# Editing a minibinder against a TetR/AcrR family protein

The target is a *Streptosporangium* protein containing the C-terminal domain of a TetR/AcrR family transcriptional regulator.

Target sequence: MERDLLELAHRFVAALMRPELLALRRLVIAEAERFPALGTAWYQQGFERVLAGLAGCFDRLARRGSLTVDDPALTVDDPALTANQFVGLLLWIPINRVMFCGGSYPADELSRIADGATHMFLATYRPAASTGTAATRSVLTPDGDH

Starting binder, 67 residues: SDKLYEEILIALVKVYFAMVFGDEEAAEKGLEKLKELIEEMKNSDDGEFDEVFEELAEIFDKLLENS

Folding the sequences together gives this model.
């Protein structure tokens, strides 16, 4: 499970930080106020589809007991919110850096961000396998349609 | 015109994400539509869109490079 989620995080960050996507994102942001249908198309065709795919992955992991929450103040019952939070951990820094300062983000720094986001995520949502009571299911194969 | 420019931008977004999600039929149809719109705009005598054209061409070239 940890290796598969780590690989997913690395591939996700790499895909979302591709130069052509960043250029398209910058253009859409610049024009969306003038052309609201453009902003809607970006959001529906890209952002929502990406989040729905990731939420589906987390939902399957949660149903199989591969994702749990040990703290009752936290929840795993909203896979869409969980996916949004994970994407936030991955992209907040590199997207802001590139959108305001230009250029590209170094691949080794993106790799460190993906590692950190995965470890923070697992600290929250790791199965209770260390207690020996709940982690009976194997980690799911990641959805790799990209 | 602004209408043509808007259509080109929306088509570009749809083509990009069709390619990302592996919808080859939608990507091919979208690329044909995008080419038609770009030719229509290129034949337009509107200097404002020449600078936008250079940016669009760069994005389009990168899409083809990765396809």
């Amino acid at each position: 499970m940890e290796r598969d989620l780590l690989e997913l995080a690395h591939r996700f960050v790499a895909a979302l930080m591709r130069p052509e996507l960043l250029a398209l994102r910058r253009l859409v942001i610049a024009e969306a106020e003038r052309f609201p249908a453009l902003g809607t198309a970006w959001y529906q065709q890209g952002f929502e589809r990406v989040l729905a795919g990731l939420a589906g992955c987390f939902d399957r992991l949660a149903r199989r007991g591969s994702l749990t929450v040990d703290d009752p103040a936290l929840t795993v019952d909203d896979p869409a919110l969980t996916a949004n939070q994970f994407v936030g951990l991955l992209l907040w820094i590199p997207i802001n850096r590139v959108m305001f300062c230009g250029g590209s983000y170094p691949a080794d720094e993106l790799s460190r961000i993906a590692d950190g986001a995965t470890h923070m995520f697992l600290a929250t949502y790791r199965p209770a396998a260390s207690t020996g009571t709940a982690a009976t299911r194997s980690v799911l194969t990641p959805d790799g349609d990209h | 015109s602004d209408k043509l420019y808007e259509e080109i931008l929306i088509a570009l977004v749809k083509v990009y994400f069709a390619m990302v999600f592996g919808d080859e039929e939608a990507a091919e149809k979208g690329l044909e539509k995008l080419k038609e719109l770009i030719e229509e705009m290129k034949n337009s005598d509107d200097g404002e869109f020449d600078e936008v054209f250079e940016e669009l061409a760069e994005i389009f070239d990168k899409l083809l490079e990765n396809s």

The site is mostly helical. Target Leu21, Leu24, Leu27, Phe35, Leu38 and Trp42 offer nonpolar surface, alongside the charged target residues Glu20, Glu31, Arg34 and Arg49.

All structures and binding outcomes here are computed, not measured. Each round edits the baseline, the best design so far. Residues belong to the binder unless marked as the target's.

## Round 1: Y5E/E6I/I59L

Tyr5 hydrogen-bonds to target Glu31 and, like Glu6, rests against target Phe35. Ile59 touches target Ala23. Predicted binding is greatly reduced. No reliable pose emerges, so repulsion between Glu5 and target Glu31 is only a possible explanation.

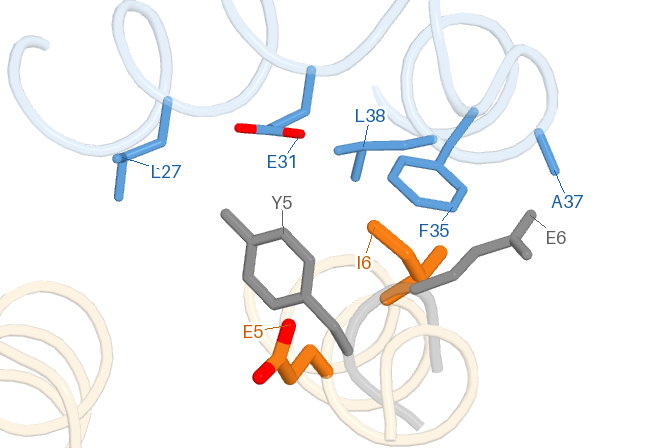
E6I and Y5E near target Glu31 and Phe35, with old side chains gray, new ones orange and target residues blue. Each close-up shows one of several predicted models, with close polar atoms joined by dashes; only those that persist from model to model count as bonds in the text.

## Round 2: K14L/Y16A/E55R

In helix 1, Lys14 touches target Gln45, and Tyr16 covers target Glu20, Leu21 and Leu24. In helix 3, Glu55 grazes target Leu27. The calculation favors these edits, which enter the baseline. Leu14 keeps its partner, Ala16 makes little contact and Arg55 none that lasts. Val20 now reaches target Ala15, Arg18 and Leu21, perhaps because removing the bulky ring lets helix 1 settle closer.

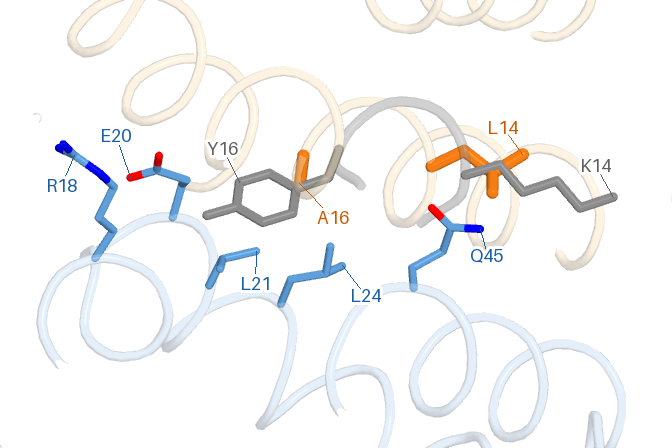
Y16A and K14L with target Leu21, Leu24 and Gln45.

## Round 3: D2N/F17V/F21Y

Asp2 forms a salt bridge with target Arg34. Phe17 sits against target Leu21, Trp42, Gln45 and Gly46, and Phe21 against target Phe12, Ala15 and Arg49. By the model, this variant is far less likely to bind. The pose shifts, the bridge disappears and Val17 retains only target Trp42 and Gly46. Valine may be too small to replace the ring.

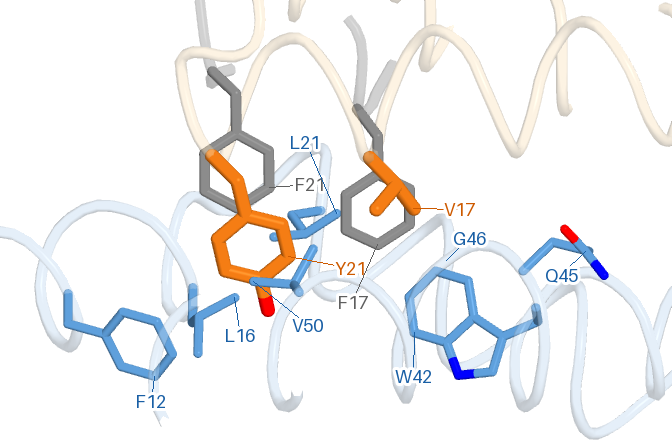
F21Y and F17V with target Leu16, Trp42 and Val50.

## Round 4: D2S/E6G/F21Y

Asp2 and Glu6 both touch target Phe35, while Phe21 meets target Arg49 at the helix's other end. Predicted binding is essentially unchanged. Gly6 loses most of its contact, but Ser2 hydrogen-bonds to target Arg34 and Tyr21 to the backbone of target Gln45. Gains may offset losses.

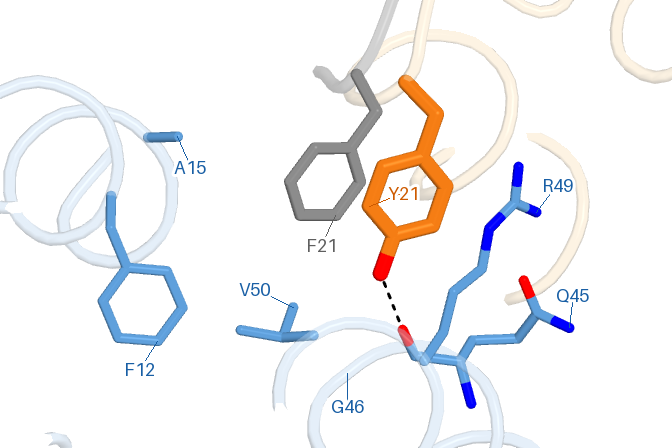
F21Y beside target Gln45 and Arg49.

## Round 5: I38L/K62M/N66A

Lys62 and Asn66 in helix 3 contact target Glu20, the latter through a hydrogen bond. Ile38 in helix 2 has no steady target partner. The edits are predicted to improve binding and are carried forward. Leu38 stays off the interface and Ala66 makes little contact, but Met62 spreads across target Pro19, Glu20 and Ala23. Its flexible, nonpolar chain may suit this patch.

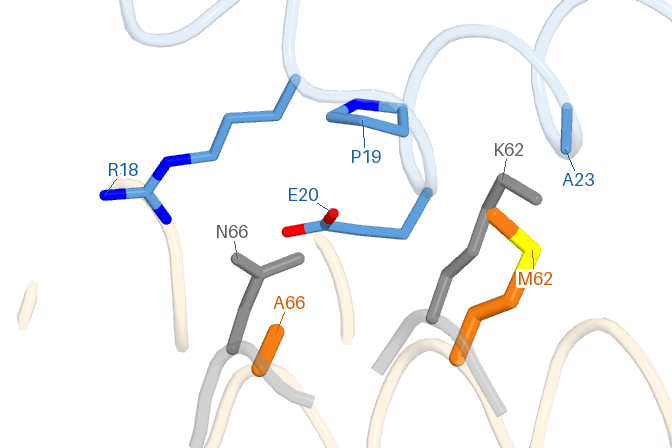
K62M and N66A with target Pro19, Glu20 and Ala23.

## Round 6: F17W/M62R/L63K

Phe17 lies against target Trp42, while Met62 and Leu63 touch target Glu20. The calculation disfavors the set. Trp17 adds a hydrogen bond to the backbone of target Trp42, but neither Arg62 nor Lys63 holds a contact. Lost helix 3 packing may be the cost: a nearby acid does not guarantee a salt bridge.

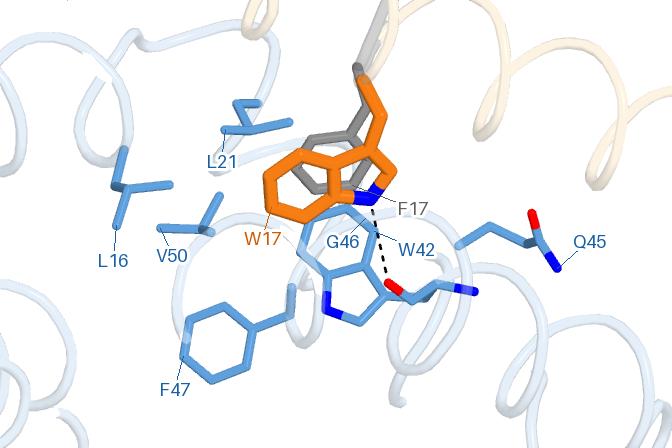
F17W among target Leu16, Trp42 and Phe47.

## Round 7: D2Q/R55V/A66Y

Asp2 pairs with target Arg34, Arg55 leans on target Leu27 in this baseline, and Ala66 brushes target Glu20. Predicted binding is reduced. Tyr66 gains packing against target Arg18 and Glu20, apparently too little to repay the lost salt bridge and the contact that Val55 cannot make.

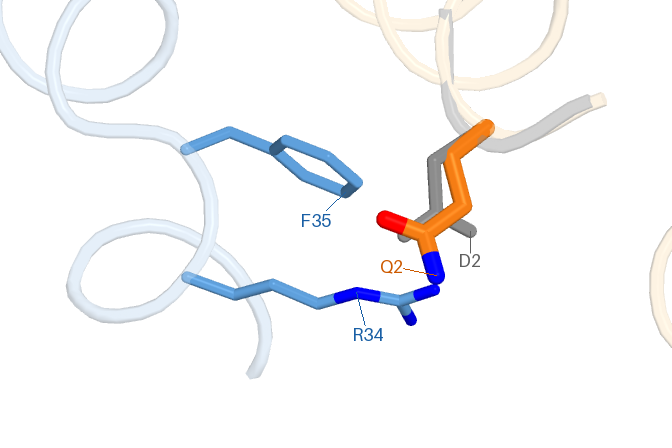
D2Q beside target Arg34 and Phe35.

## Round 8: D2N/F17Y/F21I

Asp2, Phe17 and Phe21 engage target Arg34, Trp42 and Arg49, respectively. The calculation shows no clear preference. Asn2 hydrogen-bonds to target Arg34, Tyr17 extends to target Phe47 and Val50, and Ile21 still meets target Arg49. Each replacement seems to preserve enough of the original role.

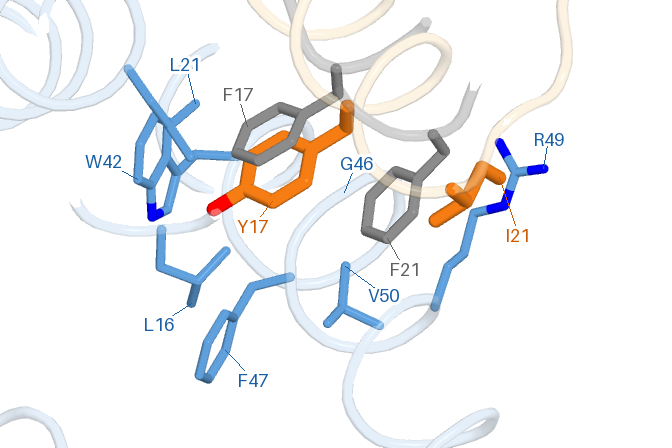
F17Y and F21I with target Trp42, Phe47 and Arg49.

## Round 9: D23E/F49Y/L56A

Loop residues Asp23 and Phe49 lack steady target contacts, and Leu56 only skims target Leu27. This design is more likely to bind, by the model, and becomes the baseline. Glu23 forms a salt bridge with target Arg49, plausibly because one extra carbon brings its charge within reach. Tyr49 and Ala56 offer little or no direct contact, though either could help indirectly.

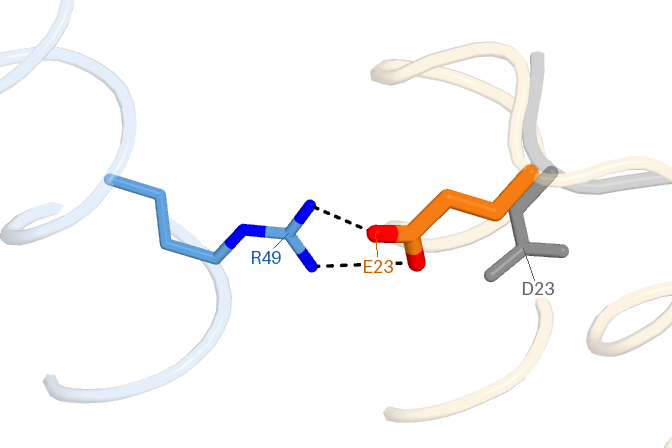
D23E beside target Arg49.

## Round 10: L14K/F17W/R55E

Leu14 and Phe17 share target Gln45, and Arg55 lightly touches target Leu27. These edits are predicted to impair binding. Trp17 again bonds to the backbone of target Trp42, and Glu55 meets target Leu27. However, Lys14 nearly loses its contact and Ala16 no longer packs against target Leu21, which may outweigh those gains.

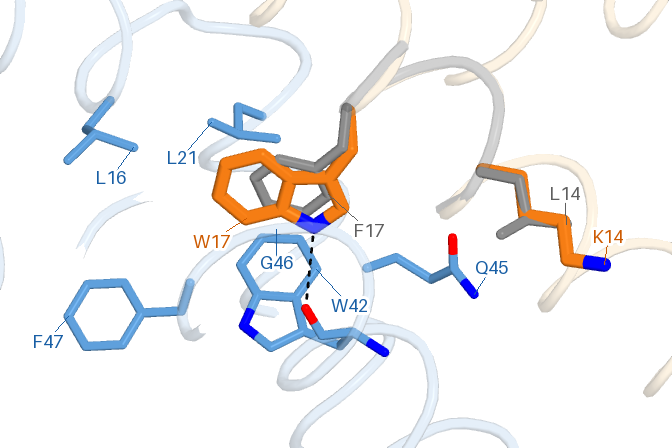
F17W and L14K with target Trp42 and Gln45.

## Round 11: L9E/F17Y/L63Y

Leu9 nestles among target Leu27, Glu31, Phe35 and Leu38. Phe17 meets target Trp42, and Leu63 target Glu20. The variant is strongly disfavored, and the model cannot place it reliably. Since Tyr17 is tolerated in round 8, a likelier cause is Glu9, which would bury a charge near another acid.

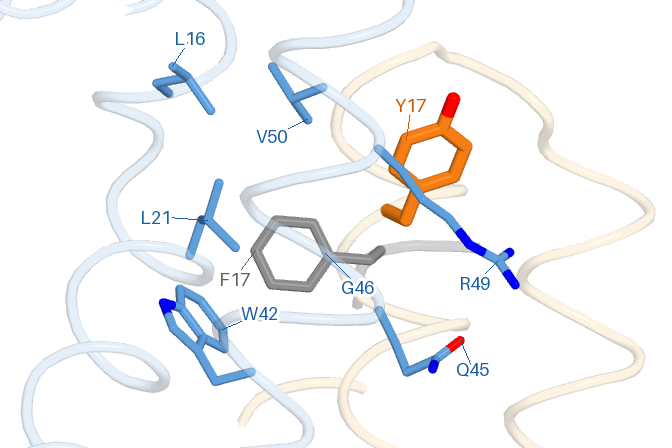
F17Y with target Leu21, Trp42 and Gly46.

## Round 12: E6S/L12F/A66S

Glu6 contacts target Phe35, Leu12 contacts target Leu24, and Ala66 grazes target Glu20. Predicted binding falls sharply. Ser6 and Phe12 keep those partners, and Ser66 adds a hydrogen bond to target Glu20. Leu9 and Ala16 lose some packing, but the contacts do not clearly explain so large a drop.

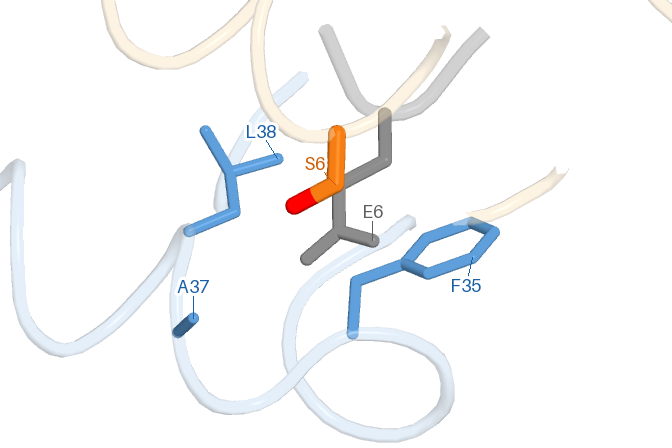
E6S near target Phe35, Ala37 and Leu38.

## Round 13: E23D/L38K/R55E

Glu23 pairs with target Arg49, Leu38 is off the interface, and Arg55 brushes target Leu27. By the model, binding becomes far less likely. Asp23 loses the salt bridge, supporting the idea that length matters here. Lys38 still makes no steady contact, but might unsettle the binder's own fold.

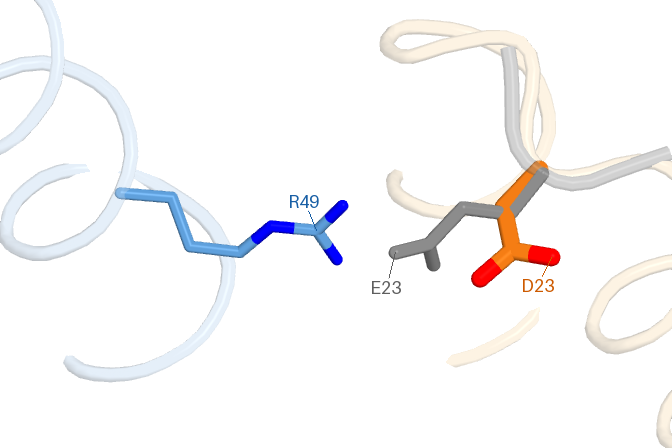
E23D beside target Arg49.

## Round 14: L12Y/A16V/E23D

Leu12, Ala16 and Glu23 contact target Leu24, Leu21 and Arg49, respectively. The calculation strongly disfavors the combination. Val16 touches both leucines, but Tyr12 loses its hold and Asp23 again forms no bridge. Lost contacts at Tyr5 and Leu9 suggest that the added bulk also disturbs how helix 1 sits.

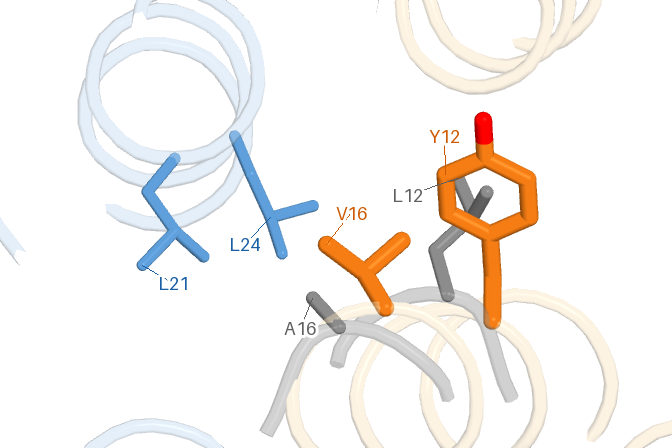
A16V and L12Y with target Leu21 and Leu24.

## Round 15: V13A/E23I/I59Q

Val13 fits against target Leu24, Ala41 and Trp42, Glu23 pairs with target Arg49, and Ile59 covers target Ala23, Leu24 and Leu27. Predicted binding is much reduced. Ala13 keeps only target Trp42, Gln59 keeps only target Leu24, and Ile23 cannot form a salt bridge. All three losses may contribute.

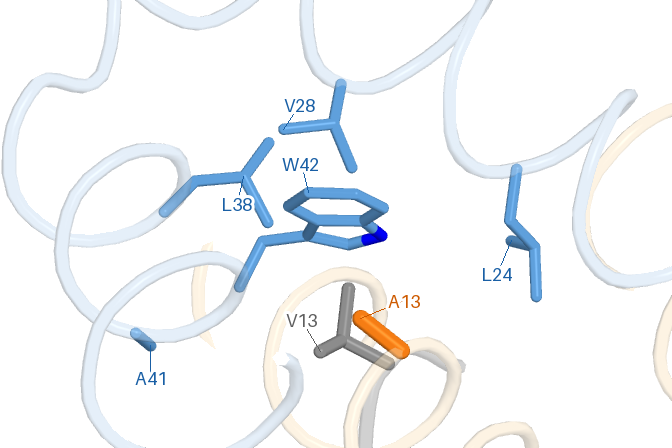
V13A among target Leu24, Ala41 and Trp42.

## Round 16: D2E/Y5F/V13L

Asp2 bridges to target Arg34, Tyr5 hydrogen-bonds to target Glu31, and Val13 touches target Leu24. The set is predicted to impair binding. All three interactions vanish, although Glu48 picks up a bridge to target Arg34. Even conservative edits can matter: Phe5 lacks the bonding hydroxyl, and leucine may fit less neatly than valine.

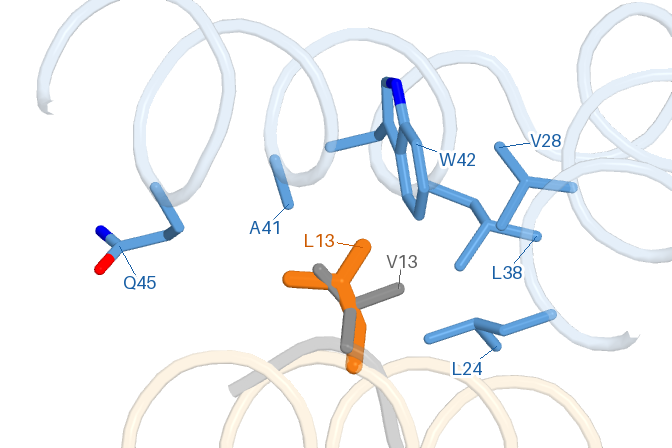
V13L among target Leu24, Ala41 and Trp42.

## Round 17: F17K/F21T/R55W

Phe17 rests on target Trp42, Phe21 on target Arg49 and Val50, and Arg55 skims target Leu27. The model finds this variant far less likely to bind. Trp55 gains packing, but Thr21 makes little contact, and the shifted pose breaks the polar links at Asp2 and Tyr5. Lys17 probably pays for carrying charge against target Leu21 and Trp42.

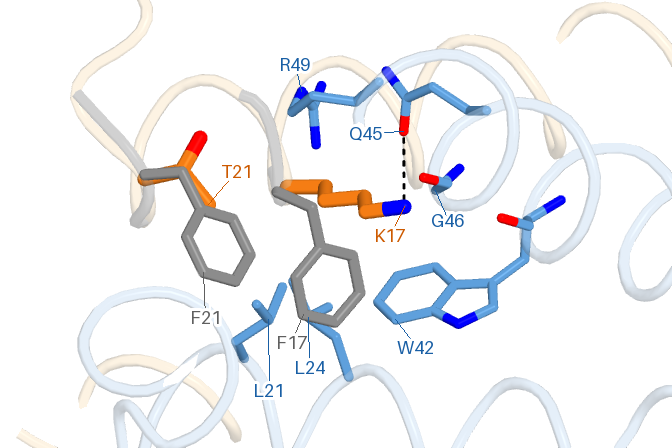
F17K and F21T near target Leu21, Trp42 and Arg49, with the old binder overlaid on the new pose.

## Round 18: A16M/F17I/L63Y

Ala16 and Phe17 share target Leu21, while Leu63 touches target Glu20. Predicted binding is reduced. Met16 reaches target Glu20 and Leu24, but Ile17 misses target Leu21 and Trp42, Tyr63 disengages, and Ile59 loses contacts. Poorer packing by both helices is the likely reason.

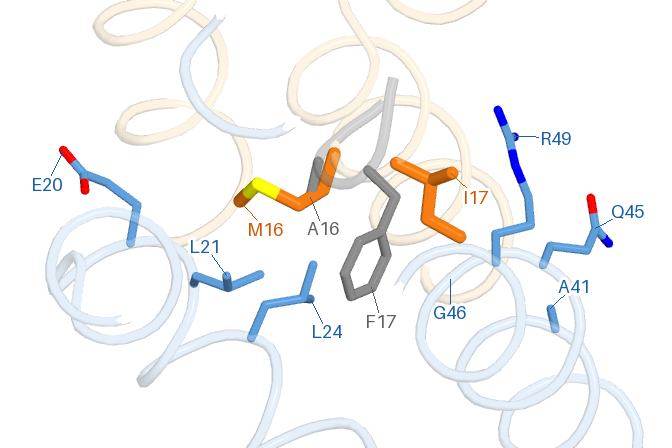
F17I and A16M with target Glu20, Leu24 and Gln45.

## Round 19: D2V/Y5R/F21Y

Asp2 pairs with target Arg34, Tyr5 bonds to target Glu31, and Phe21 covers target Arg49 and Val50. Predicted binding is about the same, so the baseline stays. Both polar links disappear, and Arg5 lies near the like charge of target Arg34. Retained packing on target Phe35 and a hydrogen bond from Tyr21 to the backbone of target Gln45 may compensate.

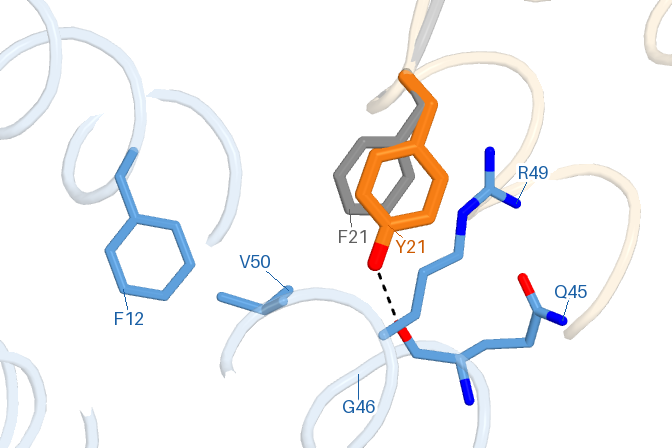
F21Y with target Gln45, Arg49 and Val50.

## The final design: K14L/Y16A/D23E/I38L/F49Y/E55R/L56A/K62M/N66A

The best design carries the edits of rounds 2, 5 and 9. Its interface is confidently modelled, and predicted binding is greatly improved over the start.

Final sequence: SDKLYEEILIALVLVAFAMVFGEEEAAEKGLEKLKELLEEMKNSDDGEYDEVFERAAEIFDMLLEAS

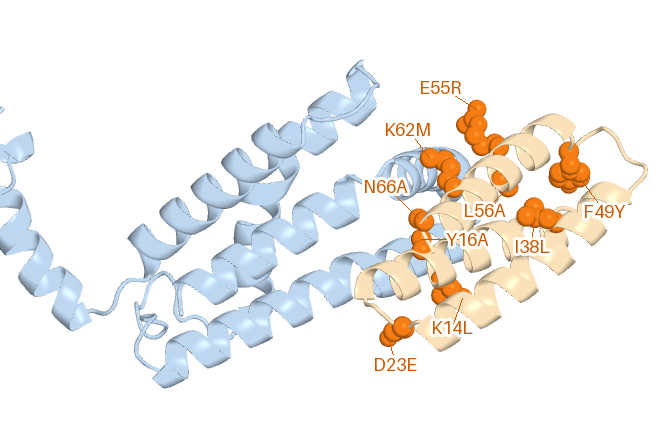
The final complex, with the target pale blue, the binder pale orange and side chains that differ from the start as orange spheres.

## What this target wants

The predictions favor a nonpolar face on helix 1. Leu9, Ile10, Leu12 and Val13 cover the target's leucine-rich surface, with a small residue at 16 and phenylalanine or tyrosine at 17 against target Trp42. Helix 3 adds nonpolar Ile59, Met62 and Leu63 around target Glu20 and Ala23. At the edge, glutamate at 23 reaches target Arg49 where aspartate falls short. Positions 2, 5 and 21 also make contacts but tolerate some substitutions.

The calculation disfavors designs with charge at 9 or 17, rings at 12, a resized Val13, tryptophan or an aliphatic residue at 17, or polar replacements on helix 3's contact face. Because edits come in groups, each single-position preference remains an inference.